# Designing a nanobody against a PaaX family regulator

The site on this PaaX family transcriptional regulator from Alicyclobacillus is chemically mixed. A helix and the tail that follows it meet a loop from early in the sequence, placing leucines and a tyrosine among arginines and acidic side chains. A binder has to cover the hydrophobic surface without stranding the charges beside it. All the structures here are computed, so every effect on binding is a prediction rather than a measurement.

The target sequence is: MRPASLCFTIFGDNFRDLNVKVWVGSLIRYLGALGVTENAARVTFSRMVQQGLLEVFRNGQKSYYALSEQGKRRILDGVRRVYNWEEPRWDREWQVVVCNVSQLERETRERLRHELEWMGFGSLGRDLWVSPHKRYNALRQMLEEYGLTNRVHVFTALYEGPQFMQDVVHQAWDMEDVARRYDAFVVEFSSRHQMFHQKMVMGELTAEEAFVERTQLVHEFRKFLFIDPRLPTELLPPDWIGNEARQLFRRHHEFLSPLAERYFYEHLELLD

The starting nanobody is: EVQLVESGGGLVQAGGSLRLSCVASGITLKNNAMAWYRQPPGNERDWVATIYKSFPFYADSVKGRFTVSRDNAKNTLYLQMNSLEPEDTATYYCWDIPRAIWGQGTLVTVSS

Predicted structure:
């Protein structure tokens, strides 16, 4: 696990208000519970300051860290999205990208395909990509960066068949792979939820263990921000496994929270 | 026996104000982290506010309208609720974080 990524997870999961100045000792304690050494934590904080993600404040012998405006945006655009996994209301319009890829060098063609897929576009063949989401600004920036603005056409379109929209979805995205990844998450964390529940009943679950488990839960679930194209409900099968994974995430998170919060506040020190 | 007892709920018109109290017995409040949660009818408990030492924290939905405070001499946690909206209708609970103890709740109803 990367210490900077864990640091962002800790900030996003525990700090209700991101406008705080946190004692370095508190942060070292939290990262230490997750297996990060004090030296690794201090190197990580220094690097995050150099990158403009953290700001340092001193009061006497103590150092405090605050998220910069850039750091706050990264949390709001990243880990915090797992708590507000809203499905967009779809206007039933498709954004369509057309490019004659046979006229591109192999490397440029692969790069274009990868960039479009990372934006959530699905492929309907070699030359055609679709998305139910409007990604115009990000798409324009990418095309300008790679010098492709004169080789790509972008449309907003209505689908009129003749196939069903579900067939378009199956062709455009590997939603079976996404479903398998969600299923693996559900299998793993259902088992862990049961185990931790038993530890709680037996009086064996510590506040530190709950803090660690909740942080790992958030850290694993946030990976779906990069894997799931977040298709509108209308384009998903009934009983979409992603919904089950999200429900399990919320349930396990809520279950762990009383003890996890106890650990968090027990070791927290803020600058007045 | 350790107990948290909420009071001050009731019926209020939209735009009105209420002050909730949470009195602790069997323990002395010592700048513990304490919180207010609310449970709208038929819904799950939602976090409202936390006080940690002198630091108050608020949910976005109540920021600027609600104020959490504590009087250690009276062993009491307060929630001042201003500019109330029908969406604030819920049973409000106080919570002592170090001991994981909930109060019994006090009902707030905001009519339009």

Numbering runs sequentially along each chain and follows no antibody scheme. In the starting model, the nanobody's Ala33, Tyr52 and Ile97 gather around the target's Tyr265. Its CDR2 reaches the target's tail and early loop, while CDR3 lies along the helix. Each trial mutates the working design, meaning the best one so far, and is compared with it.

## Trial 1: T50Q and Y52H

Should the binder carry T50Q and Y52H, its predicted affinity falls steeply. In CDR2, Thr50 only grazes the target's Tyr265, but Tyr52 rests against Tyr265 and Leu268 and hydrogen-bonds to the Leu268 backbone. Histidine is shorter and more polar than tyrosine, and glutamine needs more room than threonine. The variant has no reliable docked position, and either mutation could be responsible.

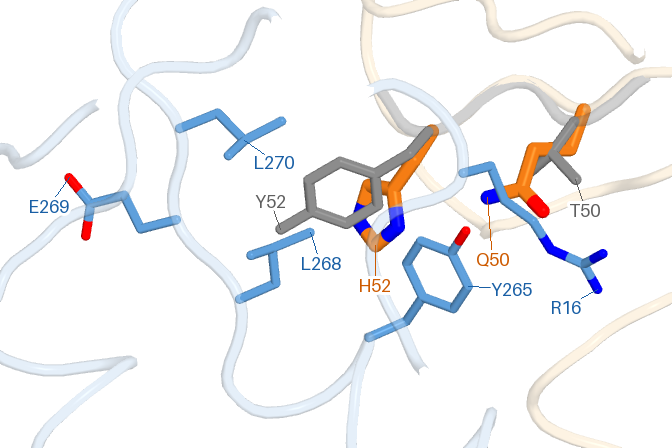
T50Q and Y52H are laid onto the earlier pose near Tyr265 and Leu268, with old side chains gray, new ones orange and target residues blue. Each close-up shows one of several predicted models, with close polar atoms joined by dashes; the text goes by what most predictions agree on, which may be fewer bonds.

## Trial 2: Y52E

Here's what Y52E does to this binder: it sharply lowers the modelled affinity. The ring that covers the target's Tyr265 and Leu268 gives way to a carboxylate, and the complex becomes uncertain. Glutamate offers little hydrophobic surface and brings negative charge toward an acidic tail, so I infer that the tyrosine's ring, and perhaps its hydrogen bond, help seat CDR2.

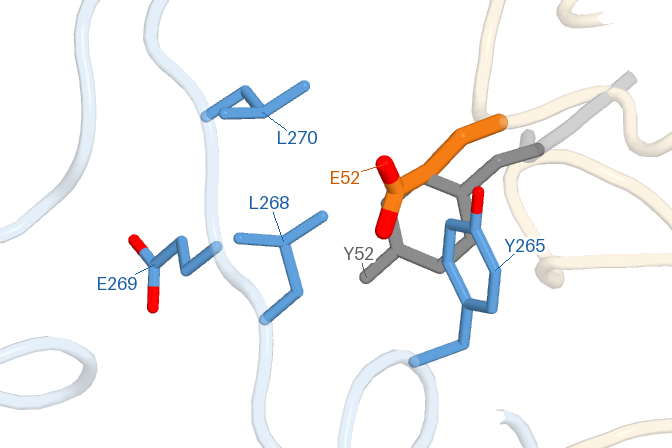
Y52E is shown with the target's Tyr265, Leu268, Glu269 and Leu270.

## Trial 3: I97V

The I97V mutant is expected to bind the target far less avidly than the working design. Ile97, in CDR3, fits against Glu261 and Tyr265 on the target's helix. Valine keeps the branched shape and is only one carbon smaller, yet no convincing complex emerges. The likely reading is a close fit that needs isoleucine's full reach.

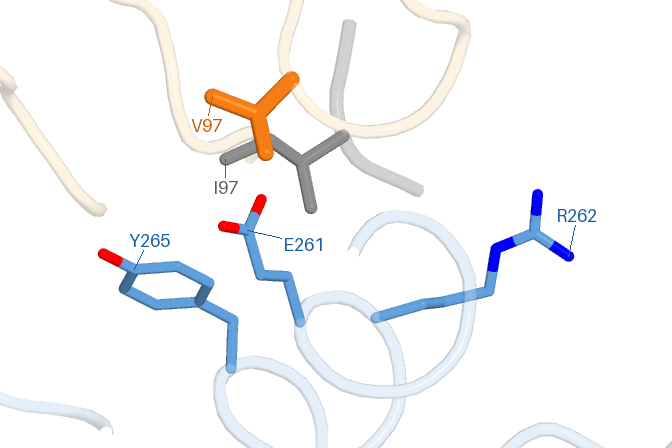
I97V is shown beside the target's Glu261, Arg262 and Tyr265.

## Trial 4: T50S

If T50S is engineered into this binder, the target is predicted to find it a much looser partner. Serine keeps the hydroxyl and drops a methyl group, and the binder can no longer be placed with confidence. Thr50's faint contact with the target's Tyr265 doesn't explain so large an effect. Threonine may support the shape of CDR2, but that is conjecture.

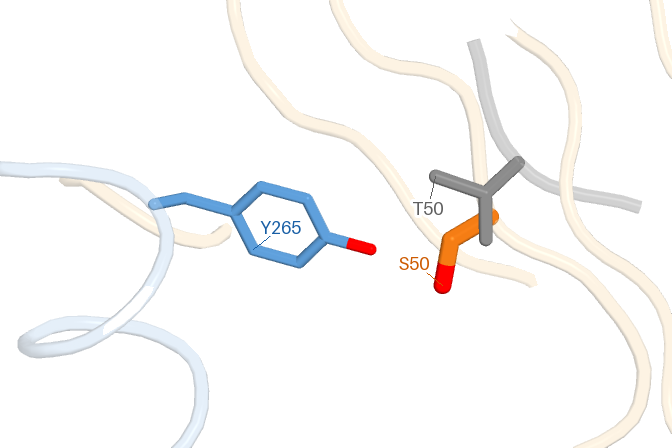
T50S is shown near the target's Tyr265.

## Trial 5: Y52Q and I97V

With Y52Q and I97V, computed affinity sinks far below that of the working design. Both original side chains touch the target's Tyr265, and neither replacement can be assigned trustworthy contacts. Since I97V is already costly alone, this tells us little about glutamine at 52.

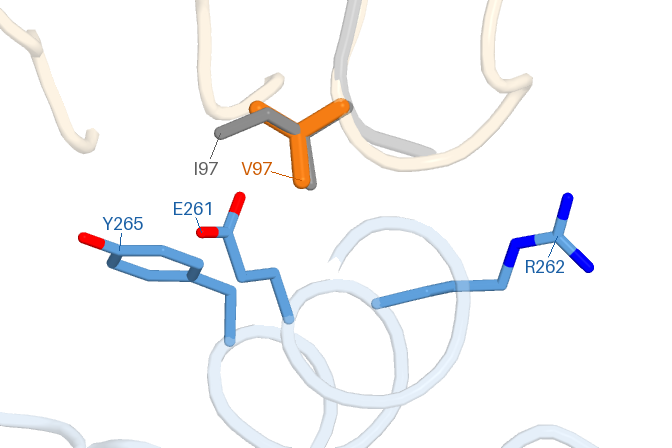
I97V, with the variant laid onto the earlier pose, is shown against the target's Glu261, Arg262 and Tyr265.

## Trial 6: N31G

Should the binder carry N31G, its expected affinity holds about steady. This CDR1 position makes no lasting contact with the target as either asparagine or glycine, so removing the side chain seems to take nothing from the interface. With no gain, the working design keeps Asn31.

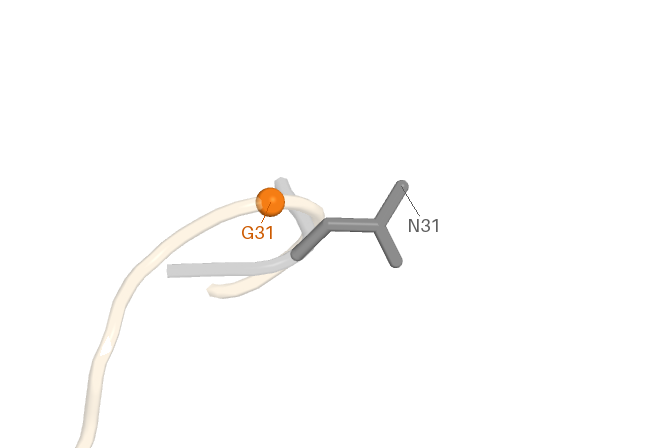
N31G is shown alone, with no target residue near enough to draw.

## Trial 7: S54R and I97P

Together, S54R and I97P greatly lower the predicted affinity. Ser54, in CDR2, just brushes the target's Asp272, and an arginine there could in principle form a salt bridge, but the model is too uncertain to show one. Proline, meanwhile, removes Ile97's reach toward Glu261 and Tyr265 and constrains the CDR3 backbone. I suspect the proline, given the valine result, though the two effects are not separated.

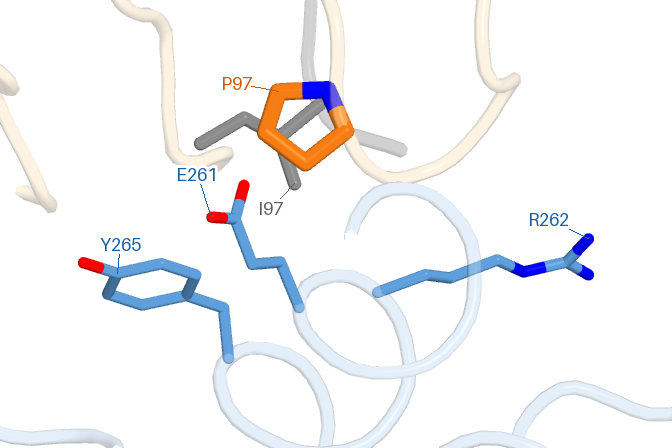
I97P is shown with the target's Glu261, Arg262 and Tyr265.

## Trial 8: R99K

The R99K mutant is expected to bind about as well as the working design. Arg99, in CDR3, only skims the target's Arg262, and lysine keeps the charge while making no persistent contact. The binder's Ile97 also loses touch with the target's Glu261 at no evident cost, hinting that its contact with Tyr265 matters more. Arg99 stays.

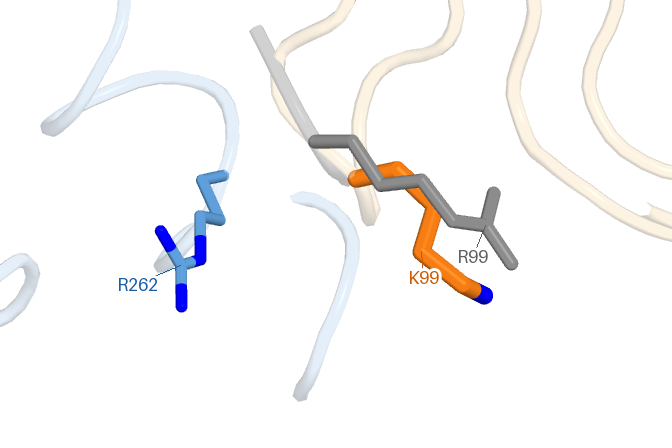
R99K is shown near the target's Arg262.

## Trial 9: F55R

If F55R is engineered into this binder, the modelled target finds it a looser partner. Phe55, in CDR2, lies across the target's last residues, Leu270, Leu271 and Asp272. Arginine might complement the aspartate, but the variant settles into no dependable position. A flexible, charged side chain is probably a poor substitute for a hydrophobic ring against those leucines.

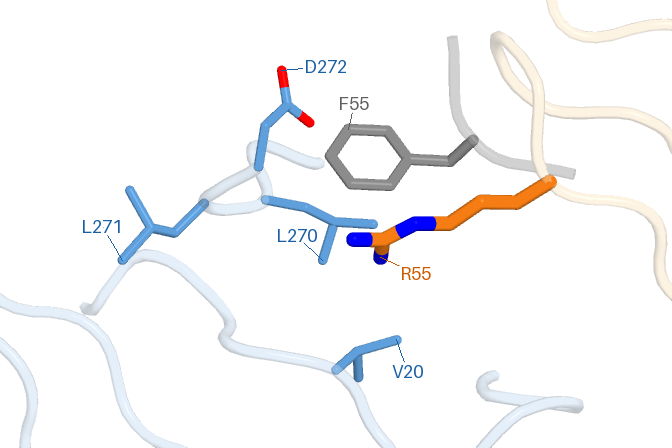
F55R is shown with the target's Val20, Leu270, Leu271 and Asp272.

## Trial 10: I97L and R99Y

Computed affinity for the I97L and R99Y variant drops below that of the working design. Leucine has isoleucine's volume but branches farther out, which could spoil the fit against the target's Glu261 and Tyr265. Tyrosine puts a ring where Arg99 made only glancing contact with the target's Arg262. The docking is unresolved, and neither mutation can be singled out.

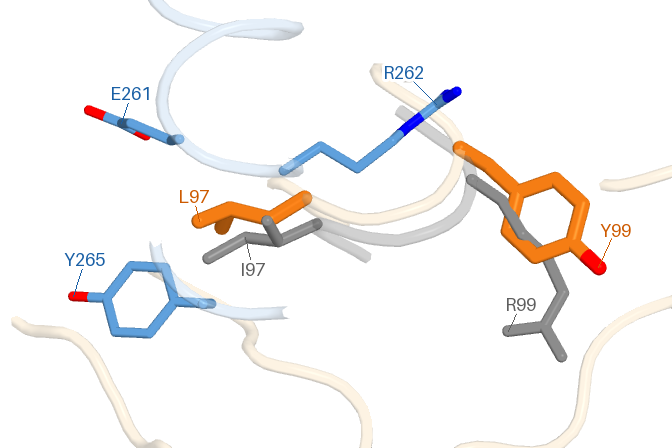
I97L and R99Y are shown alongside the target's Glu261, Arg262 and Tyr265.

## Trial 11: S54D and F57L

Should the binder carry S54D and F57L, its predicted affinity falls a long way. Aspartate at 54 would place a negative charge near the target's Asp272, while leucine at 57 removes the CDR2 ring that leans on the target's Asp17 and Val20. Repulsion and lost packing are both plausible, but no credible complex emerges to distinguish them. The starting sequence is still the working design.

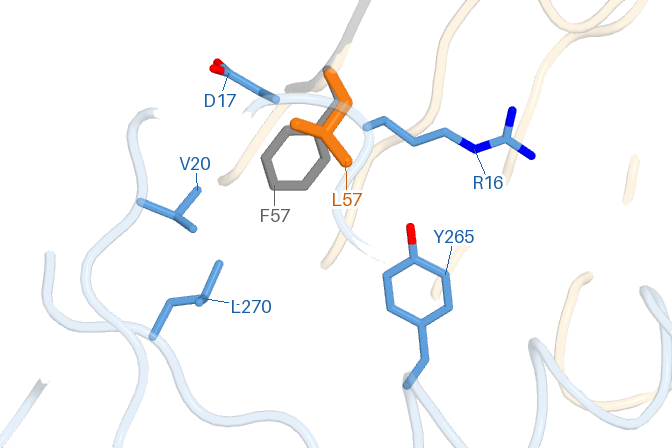
F57L, with the variant laid onto the earlier pose, is shown among the target's Arg16, Asp17, Val20, Tyr265 and Leu270.

## Trial 12: S54H

Here's what S54H does to this binder: it raises the predicted affinity. Where serine hardly reaches the target's Asp272, histidine both rests against it and hydrogen-bonds to it. The imidazole appears to have the length and the hydrogen-bond donor that this acidic chain end can use. The earlier failures involving position 54 each included a second mutation, so they never ruled the position out. His54 enters the working design.

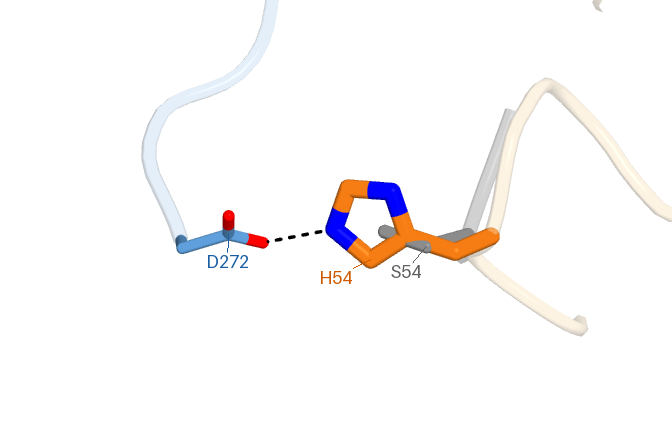
S54H is shown beside the target's Asp272.

## Trial 13: F55H

The F55H mutant is expected to bind less avidly than the working design. Histidine keeps contact with the target's Leu270 and hydrogen-bonds to Asp272, but gives up phenylalanine's packing against Leu271 and Asp272.

The rest of the interface shifts too. The binder's Tyr37 gains a hydrogen bond to the target's Glu261, and its Tyr52 reaches Leu270. However, its Phe57 loses the target's Val20, and its Asp46 comes near the similarly charged Glu254 of the target. The new hydrogen bonds apparently don't repay the lost hydrophobic cover and the possible repulsion, and Phe55 stays.

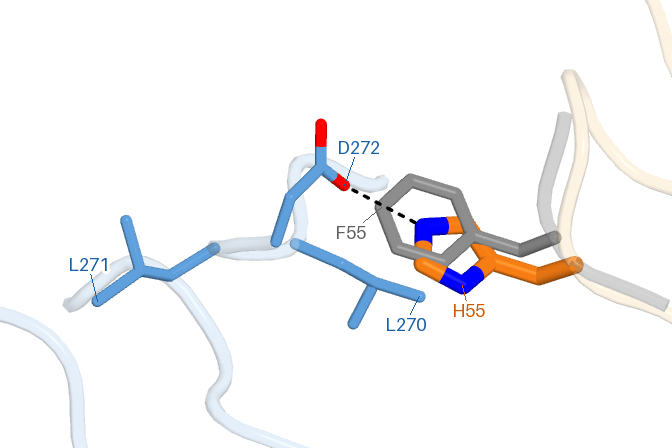
F55H is shown against the target's Leu270, Leu271 and Asp272.

## Trial 14: P98M

If P98M is engineered into this binder, the target is predicted to find it a much tighter partner. Pro98, in CDR3, contributes a backbone hydrogen bond to the target's Arg262. With methionine that bond is no longer seen, and the side chain lies against Glu266 instead. A long, flexible, uncharged side chain can follow the helix surface, including the aliphatic part of a glutamate, and releasing proline's constraint may also help the loop settle. Met98 is carried forward with His54.

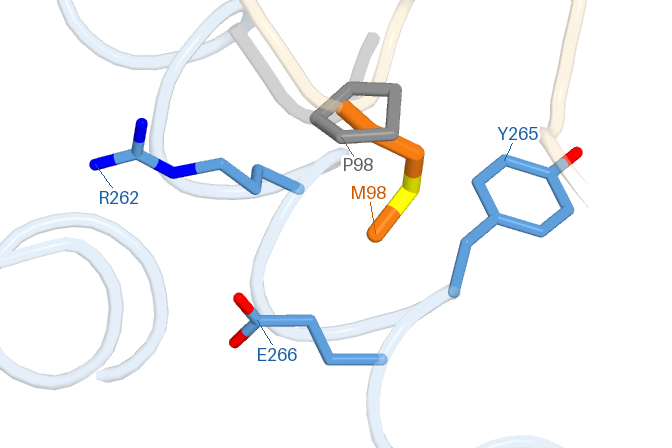
P98M is shown with the target's Arg262, Tyr265 and Glu266.

## Trial 15: F57W and A100I

With F57W and A100I, modelled affinity rises above that of the working design. Phe57 at this stage touches the target's Arg16, Asp17 and Val20. Tryptophan gives up Val20, keeps the others and extends to Tyr265 and Leu270, bridging the early loop and the far end of the chain. In CDR3, Ala100 has no stable contact, whereas isoleucine nestles against the target's Pro258, Leu259 and Arg262. Both plausibly bury more hydrophobic surface, so the credit belongs to the pair, and both are kept.

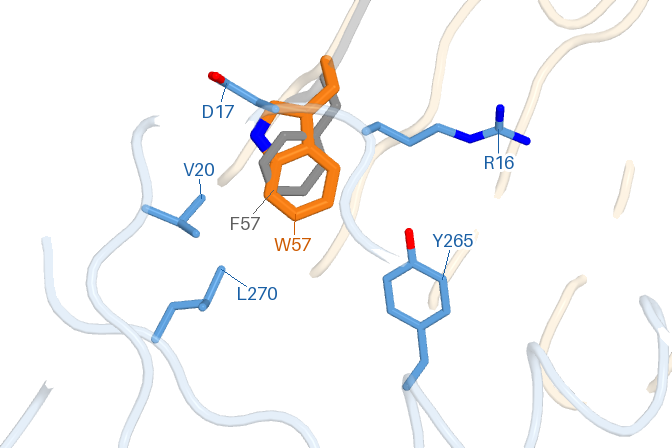
F57W is shown among the target's Arg16, Asp17, Val20, Tyr265 and Leu270.

## Trial 16: F55W

Should the binder carry F55W, its computed affinity stays roughly level. Tryptophan lies against the target's Leu270 and Asp272 and adds a hydrogen bond to Asp272, but loses Leu271. Histidine makes a similar trade and fares worse, which suggests that the larger indole retains enough hydrophobic surface to break even. The working design keeps Phe55.

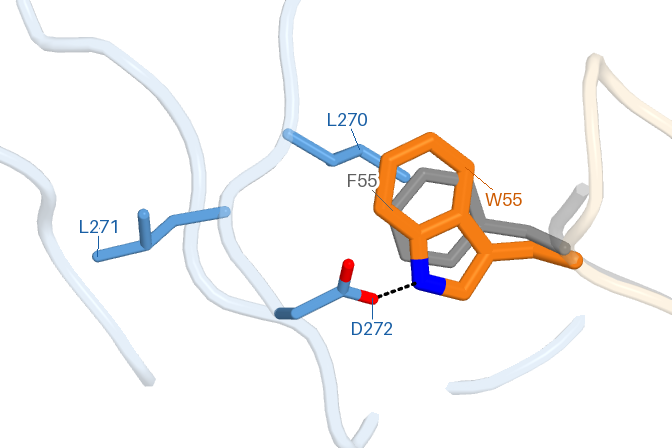
F55W is shown against the target's Leu270, Leu271 and Asp272.

## Trial 17: M98D

Here's what M98D does to this binder: it drastically lowers the predicted affinity. Met98 now rests on both Tyr265 and Glu266 of the target, while the aspartate variant finds no reliable placement. A short carboxylate would forfeit that packing and face Glu266 with the same charge, a likely double penalty. Met98 is retained.

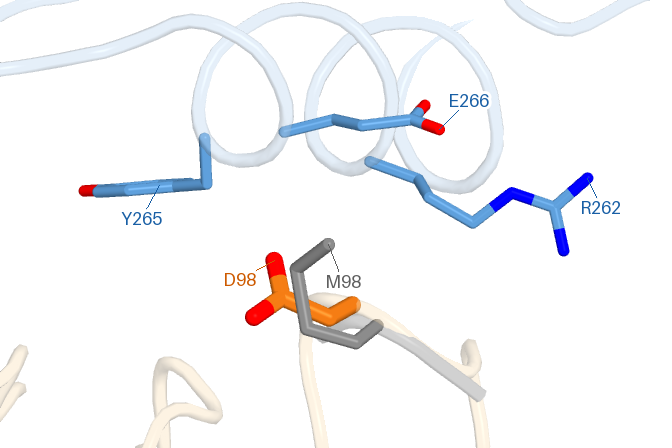
M98D, laid onto the earlier pose, is shown near the target's Arg262, Tyr265 and Glu266.

## What this target wants from a binder

The best design overall carries S54H, F57W, P98M and A100I. It is predicted to bind far better than the start, and its interface is modelled with confidence.

Its sequence is: EVQLVESGGGLVQAGGSLRLSCVASGITLKNNAMAWYRQPPGNERDWVATIYKHFPWYADSVKGRFTVSRDNAKNTLYLQMNSLEPEDTATYYCWDIMRIIWGQGTLVTVSS

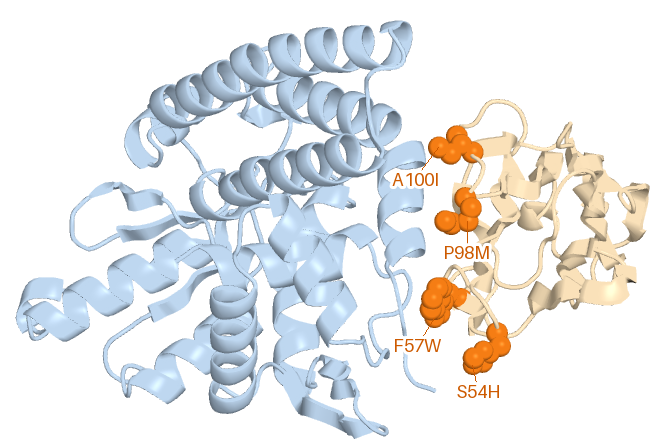
The final complex shows the target in pale blue and the binder in pale orange, with side chains that differ from the start as orange spheres.

The predictions favor surrounding the target's Tyr265 with uncharged, closely fitting side chains, here the binder's Ala33, Tyr52, Trp57, Ile97 and Met98. Position 52 does best as tyrosine, which also hydrogen-bonds to the target's Leu268 backbone, 97 as isoleucine and 98 as a long hydrophobic residue. Along the target's tail, they favor a large hydrophobic ring at 55 for the leucines and histidine at 54 for Asp272.

Trp57 and Ile100, favored as a pair, extend the coverage, with Ile100 joining the binder's Trp95 at the target's Pro258. The framework's Tyr37 and Trp47 hold the target's Arg16, though neither is tested by mutation. Positions 31 and 99 tolerate the single changes tried but gain nothing from them.

The predictions argue against acidic residues at 52 and 98, arginine or histidine at 55, and even small trims to Thr50 or Ile97. On this site, a new hydrogen bond seems to pay when it adds to the packing, and not when hydrophobic contact is given up for it.